# Editing a minibinder against a Pontibacter thioredoxin family protein

The target was a thioredoxin family protein from Pontibacter, possibly a single domain of it.

Target sequence: MQKTGNLTTIHNATDADLRQLLYKHDLVIVKFTDKECKVCKALAPSFEALARQTAYNEVLFLRMDANENPVSRKEVKVSSTPFIATYHKAVLLDCGLVSTREEITRMLTRLLEQKA

Starting binder, 77 residues: SAEAEAEREAVFIRREFYRLYKEVDANGDKRDDELYRQLEYLLRRAKRLKKRSKAIKDVAKFMIEDAEELIERLESN

Here is the predicted structure of the unmutated complex.
Amino acid sequence: MQKTGNLTTIHNATDADLRQLLYKHDLVIVKFTDKECKVCKALAPSFEALARQTAYNEVLFLRMDANENPVSRKEVKVSSTPFIATYHKAVLLDCGLVSTREEITRMLTRLLEQKA
Amino acid sequence: SAEAEAEREAVFIRREFYRLYKEVDANGDKRDDELYRQLEYLLRRAKRLKKRSKAIKDVAKFMIEDAEELIERLESN
């Protein structure tokens, strides 16, 4: 499937720039993946589709390779992939292994509830 | 535990740095003695955290770099 929509909707982040993004954006979701993760590949279209939904316009969607970014991996205690971490005002709110779009949506709902 | 205390300190530093980063940006990087003092305090805490915990040493190193960069912005203006 050809990638569609605004390419700035999902950013590839690294250990070097994640903190800058967290300081600038109040609501952030990070999907940790790796190259050999089949569930990650299967879930990628859902993550991209969610990023384009207007309900999530205020949320910055990031992708991070778990093997290439060991500081972030260790900080959130990524056990396997795909692993989602959400941040509100630079502080980790929620994290865990996911395998379905619905699990990601529940984490996004909790994140949006922090808007006040 | 020592690890739990280090993690709580890291959360505190992150939360405070988020606030200070926003204030510096909102103030257009203008020199402000109070912001400078708060950043220096946070830098000292991050340095102590780096020495105290192997588990979060690399996180603390990045916190130090972020604080030093922001301090440089204030010192240049």
């Amino acid at each position: 499937m050809q990638k569609t929509g605004n390419l700035t909707t999902i950013h590839n982040a690294t250990d070097a720039d994640l903190r800058q993004l967290l300081y600038k954006h109040d609501l952030v979701i990070v999907k940790f993946t790796d190259k050999e993760c089949k569930v990650c590949k299967a879930l990628a279209p859902s993550f991209e589709a969610l990023a384009r939904q207007t309900a999530y316009n205020e949320v910055l969607f990031l992708r991070m390779d778990a093997n290439e970014n060991p500081v972030s991996r260790k900080e959130v205690k990524v056990s396997s992939t795909p692993f989602i971490a959400t941040y509100h005002k630079a502080v980790l709110l929620d994290c865990g292994l996911v395998s379905t779009r619905e699990e990601i949506t529940r984490m996004l709902t909790r994140l949006l509830e922090q808007k006040a | 535990s020592a690890e739990a205390e280090a993690e709580r300190e890291a959360v505190f530093i992150r939360r405070e740095f988020y606030r200070l980063y926003k204030e510096v940006d909102a103030n257009g990087d203008k020199r402000d003695d109070e912001l400078y003092r708060q950043l220096e305090y946070l830098l000292r805490r991050a340095k102590r955290l780096k020495k105290r915990s192997k588990a979060i040493k690399d996180v603390a190193k990045f916190m130090i770099e972020d604080a030093e960069e922001l301090i440089e912005r204030l010192e240049s203006n």

The site comprised target residues D15 to D26, V71 to K77 and Y87 to V91, a mixture of charged and nonpolar surface. The binder faced it with helices 1 and 3. All structures and binding outcomes here were computed, not measured.

## Trial 1: Y to A at position 18, Y to Q at position 21

Both helix 1 tyrosines lay against target Y23. Binder Y18 also touched target K89 and A90 and hydrogen-bonded to D26; binder Y21 touched target K24 and hydrogen-bonded to Q20. With these edits, predicted association deteriorated sharply. No reliable pose emerged. Losing two rings probably removed substantial packing, though their effects were not separated.

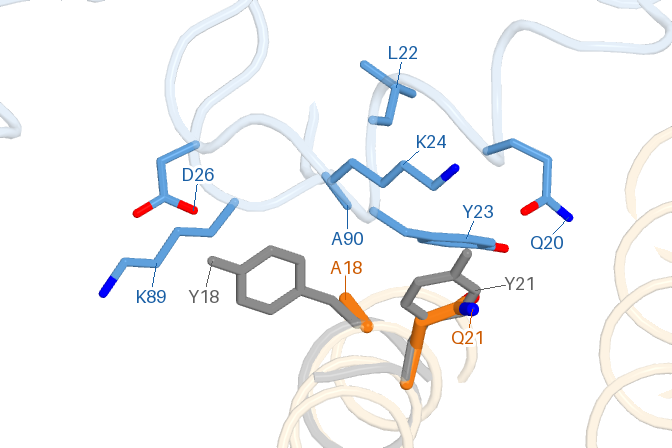
Y to A at position 18 and Y to Q at position 21, overlaid on the earlier pose, with old side chains gray, new ones orange and target residues including Q20, Y23 and D26 blue. The close-ups each come from a single predicted structure, whose polar contacts are dashed; the text goes by what most predictions agree on, which may be fewer bonds.

## Trial 2: F to L at position 17

Binder F17, in helix 1, rested against target Y23. There was reason to expect that leucine made binding stronger, and this variant became the working design. L17 kept that contact, while binder Y21 and K22 lost theirs with target K24. The contacts did not explain the gain; a smaller side chain may have fitted better.

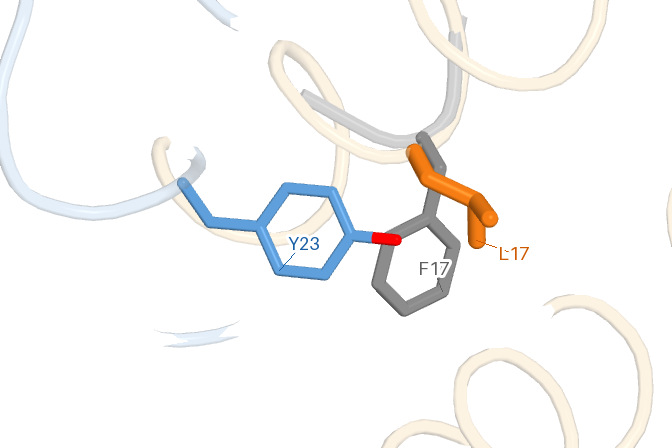
F to L at position 17, beside target Y23.

## Trial 3: E to N at position 7, D to E at position 58

Binder E7, in helix 1, formed a salt bridge with target K77. Binder D58, in helix 3, paired with target K74 and touched V71. Taken together, the edits lowered predicted affinity relative to the working design. N7 made no lasting contact, and E58 kept only target V71. Losing both salt bridges was the likely cost.

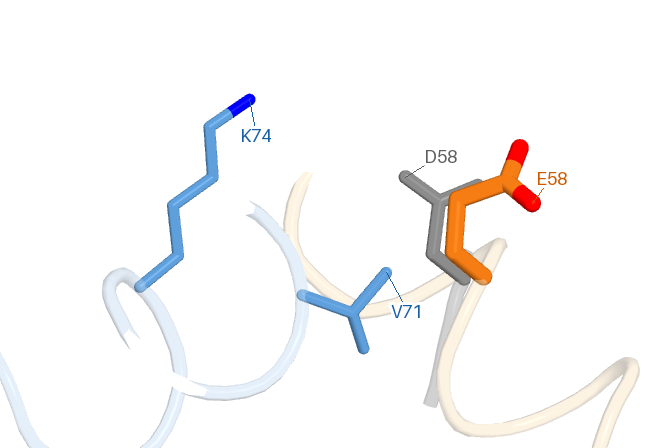
D to E at position 58, near target V71 and K74.

## Trial 4: R to H at position 14

Binder R14, in helix 1, paired with target E75 and touched A90, though it lay near the like charge of target R19. The modelled outcome was a greatly destabilized complex, with no dependable pose. Histidine, shorter and mostly neutral, probably could not maintain the salt bridge.

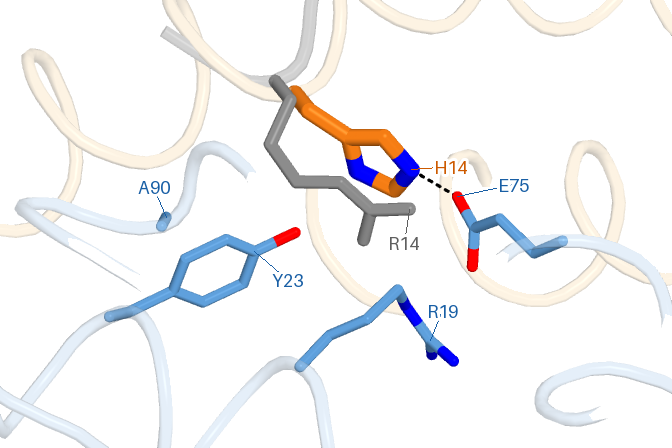
R to H at position 14, among target R19, Y23, E75 and A90.

## Trial 5: D to E at position 25, F to L at position 62

Binder D25, in helix 1, had no stable partner; F62, in helix 3, covered target D15, R19 and V71. With both edits in place, the target was predicted to be engaged worse than by the working design. E25 grazed target K24, and L62 kept only target R19. Binder Y21 and K22 regained target K24, but Y21 lost target Q20. Either reduced packing or this rearrangement could have been responsible.

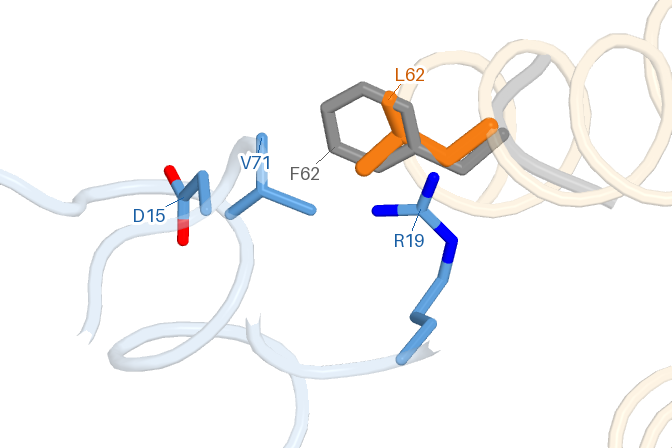
F to L at position 62, near target D15, R19 and V71.

## Trial 6: Y to W at position 18, Y to L at 21, D to E at 58, E to Y at 69

The binder's tyrosines met target Y23 and hydrogen-bonded to D26 and Q20. In helix 3, D58 contacted target V71 and K74, and binder E69 brushed target Q20. With these edits, modelled association deteriorated greatly. The binder could not be placed reliably. Bulk at position 18 and the loss of both original hydroxyls were plausible causes.

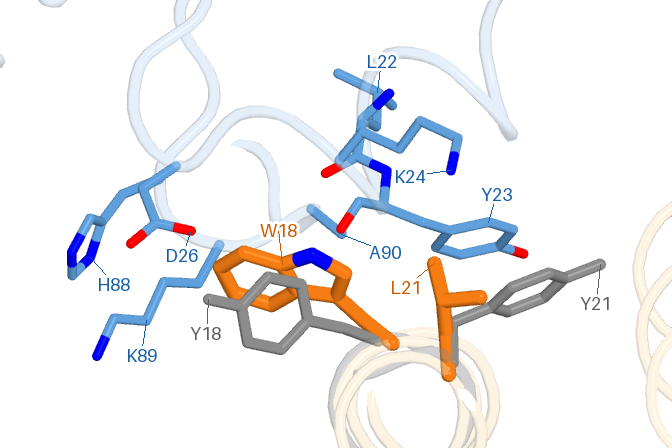
Y to W at position 18 and Y to L at position 21, overlaid on the earlier pose near target Y23, D26 and K89.

## Trial 7: E to M at position 7, K to G at position 22

Binder E7 and K22 tied helix 1 to target K77 and D26, respectively. There was reason to expect that these edits made binding much weaker. No convincing pose remained. Neither replacement could form a salt bridge, and glycine may also have loosened the helix.

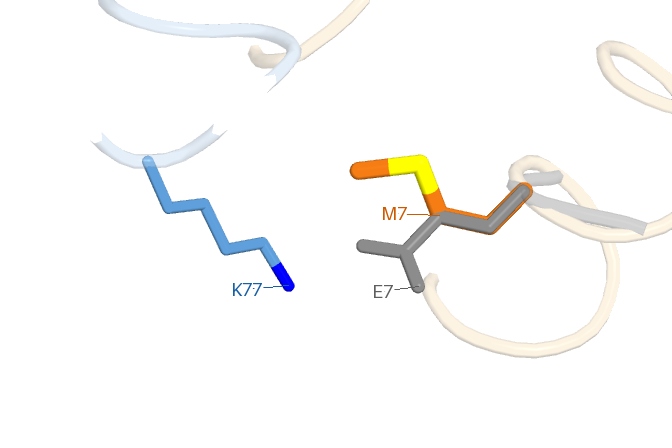
E to M at position 7, overlaid on the earlier pose beside target K77.

## Trial 8: Y to F at positions 18 and 21, D to F at 58, F to M at 62

The binder's tyrosines hydrogen-bonded to target D26 and Q20, its D58 paired with target K74, and its F62 covered target D15, R19 and V71. Considered together, the edits lowered predicted affinity steeply. The pose was uncertain. Removing three polar groups may have cost more than added hydrophobic surface could repay.

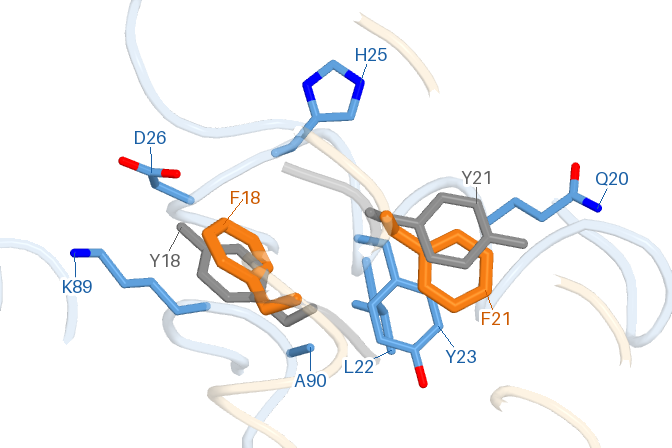
Y to F at positions 18 and 21, near target Q20, Y23 and D26.

## Trial 9: V to I at position 11, K to S at 22, D to Q at 25, V to H at 59

In helix 1, V11 grazed target V91, binder K22 paired with target D26, and binder D25 had no steady partner. In helix 3, V59 leaned on target E75. The computed outcome was a severely destabilized complex, without a trustworthy pose. A lost salt bridge or crowding by histidine might have contributed.

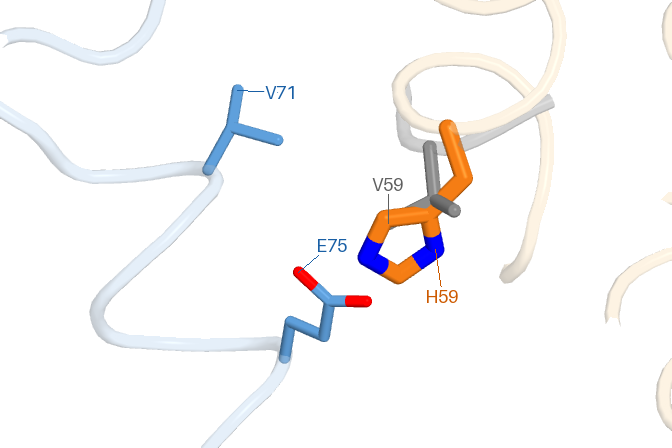
V to H at position 59, near target V71 and E75.

## Trial 10: K to R at position 22, V to I at 59, F to L at 62, E to R at 72

Binder K22 paired with target D26, V59 touched target E75, and F62 covered target D15, R19 and V71. Binder E72, in helix 3, had no stable target contact. With these edits in place, the target was predicted to be engaged better, and all four entered the working design.

R22 kept the salt bridge and hydrogen-bonded to the backbone of target Y23 and K24. I59 reached target V71 as well as E75, L62 touched target R19 and V71, and binder R72 remained unengaged. Binder V11 settled against target V91, and binder R14 gained a hydrogen bond to the target A90 backbone. Arginine's extra donors and isoleucine's extra carbon plausibly helped, but no edit was isolated.

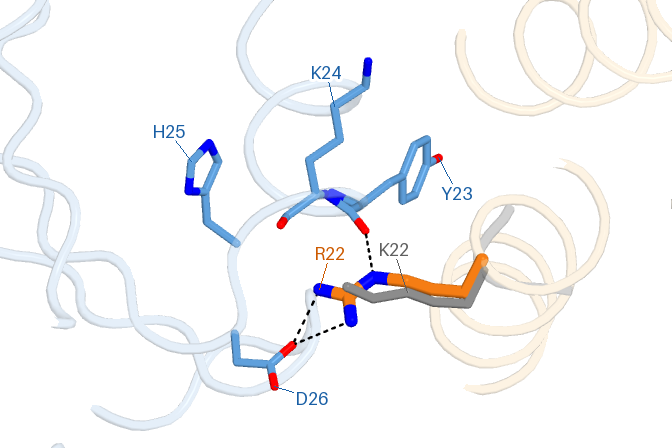
K to R at position 22, beside target Y23, K24, H25 and D26.

## Trial 11: V to L at position 11, R to K at 15, R to E at 22, D to M at 66

Binder V11 and R15, in helix 1, touched target V91, and binder R22 paired with target D26. In helix 3, D66 formed a salt bridge with target R19 and hydrogen bonds with Q20 and Y23. With these edits, predicted association deteriorated markedly. No reliable placement was found. E22 probably repelled target D26, and methionine could not replace aspartate's polar bonds.

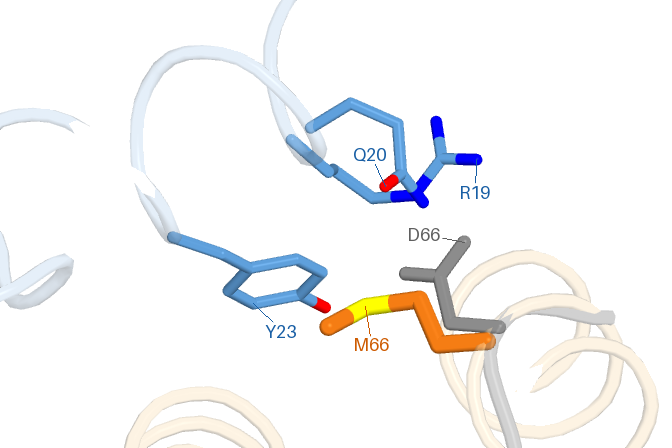
D to M at position 66, overlaid on the earlier pose near target R19, Q20 and Y23.

## Trial 12: L to F at position 17

Binder L17 lay against target Y23. There was reason to expect that restoring phenylalanine made binding much weaker. F17 still touched that residue, and binder Y21 regained target K24, so the contacts left the loss unexplained. Leucine had now been favored in two backgrounds, suggesting a better steric fit.

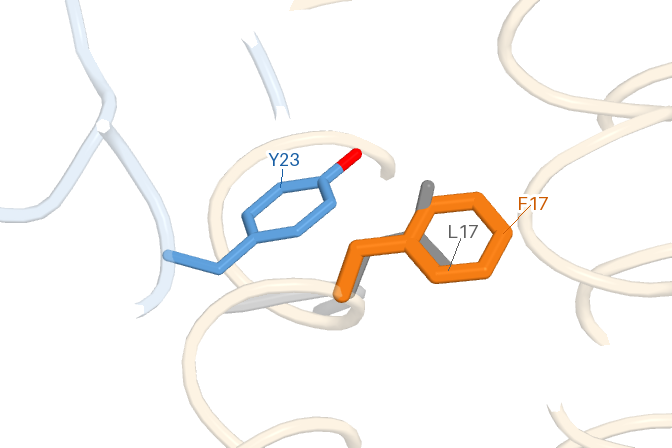
L to F at position 17, beside target Y23.

## Trial 13: Q to R at position 38, I to Q at position 56

Neither binder Q38, in helix 2, nor I56, in helix 3, touched the target consistently. Considered as a pair, the edits raised predicted affinity, and both joined the working design. The new side chains also lacked steady target contacts, but the backbone of binder A55 gained a hydrogen bond to target K74. The effect was probably indirect, perhaps through helix positioning.

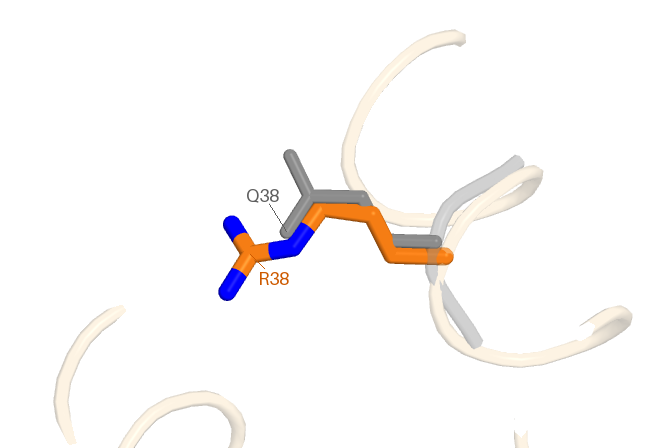
Q to R at position 38, with no target residue near enough to draw.

## Trial 14: R to N at position 22, I to L at position 59

Binder R22 held target D26 and the nearby backbone, while binder I59 touched target V71 and E75. The predicted outcome was a strongly destabilized complex, its pose unresolved. Asparagine lacked arginine's reach and charge, and leucine's different branching may have disturbed packing; either could have mattered.

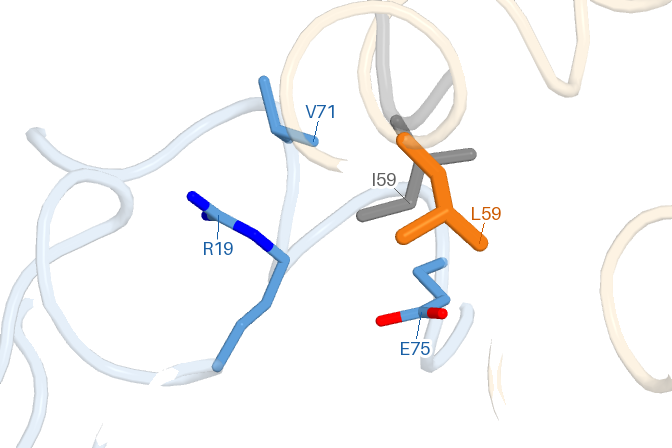
I to L at position 59, overlaid on the earlier pose near target R19, V71 and E75.

## Trial 15: Y to F at position 18

Binder Y18 nestled against target Y23, K89 and A90 and hydrogen-bonded to D26. With phenylalanine in place, modelled engagement was worse than for the working design. The ring kept its packing but lost the hydrogen bond, and binder A55 lost its bond to target K74. The hydroxyl therefore appeared to contribute beyond the ring itself.

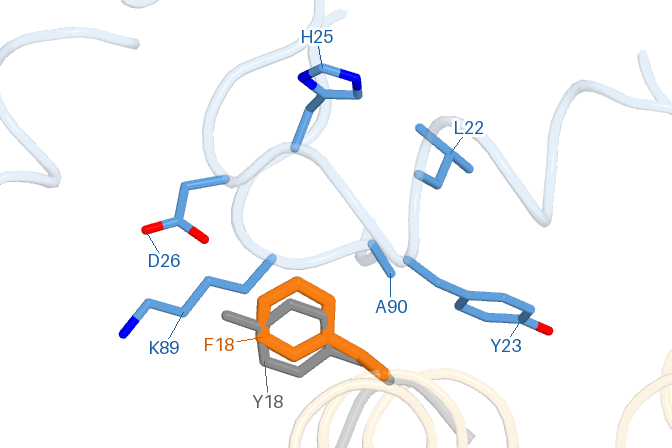
Y to F at position 18, among target Y23, D26, K89 and A90.

## Trial 16: R to Q at position 14, Y to K at position 21

Binder R14 paired with target E75, touched Y23 and A90, and bonded to the A90 backbone. Binder Y21 contacted target Q20 and Y23. With these edits, computed association deteriorated sharply. No credible pose emerged. Losing the charge at position 14, the ring at 21, or both was the likely reason.

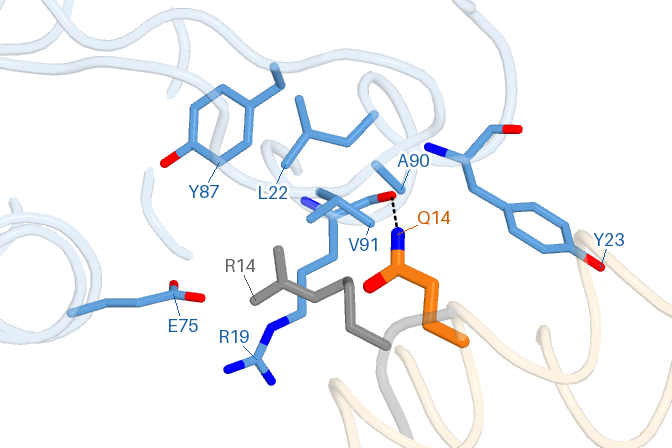
R to Q at position 14, near target Y23, E75 and A90.

## The final design

The best design came from trial 13 and was predicted to bind far better than the start. It carried F to L at positions 17 and 62, K to R at 22, Q to R at 38, I to Q at 56, V to I at 59 and E to R at 72.

Final sequence: SAEAEAEREAVFIRRELYRLYREVDANGDKRDDELYRRLEYLLRRAKRLKKRSKAQKDIAKLMIEDAEELIRRLESN

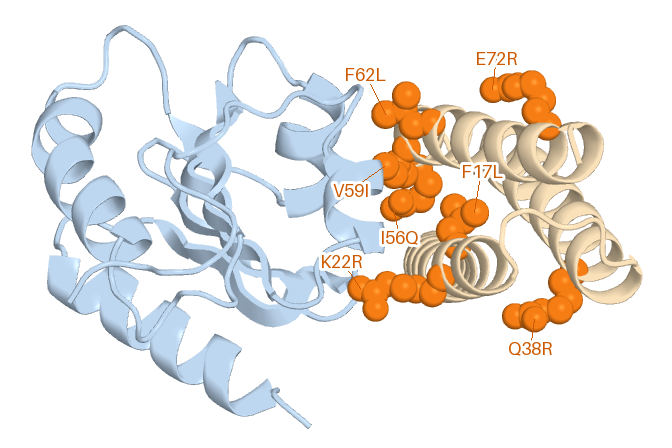
The final complex, with the target pale blue, the binder pale orange and side chains differing from the start as orange spheres.

## What this target wanted from a binder

The predictions favored packing around target Y23, bordered by complementary polar groups. Single edits gave the clearest preferences: arginine over histidine at binder position 14, facing target E75; leucine over phenylalanine at 17; and tyrosine over phenylalanine at 18, its hydroxyl reaching target D26.

Combined edits gave less certain support for a long, positive side chain at binder position 22, tyrosine at 21, isoleucine at 59, and acids at 7 and 66 facing target K77 and R19. Leucine at 62 appeared in both a gain and a loss, leaving its own effect unsettled.

The predictions argued against removing or reversing the charges at these positions, stripping the tyrosine hydroxyls, or trading polar bonds for hydrophobic bulk.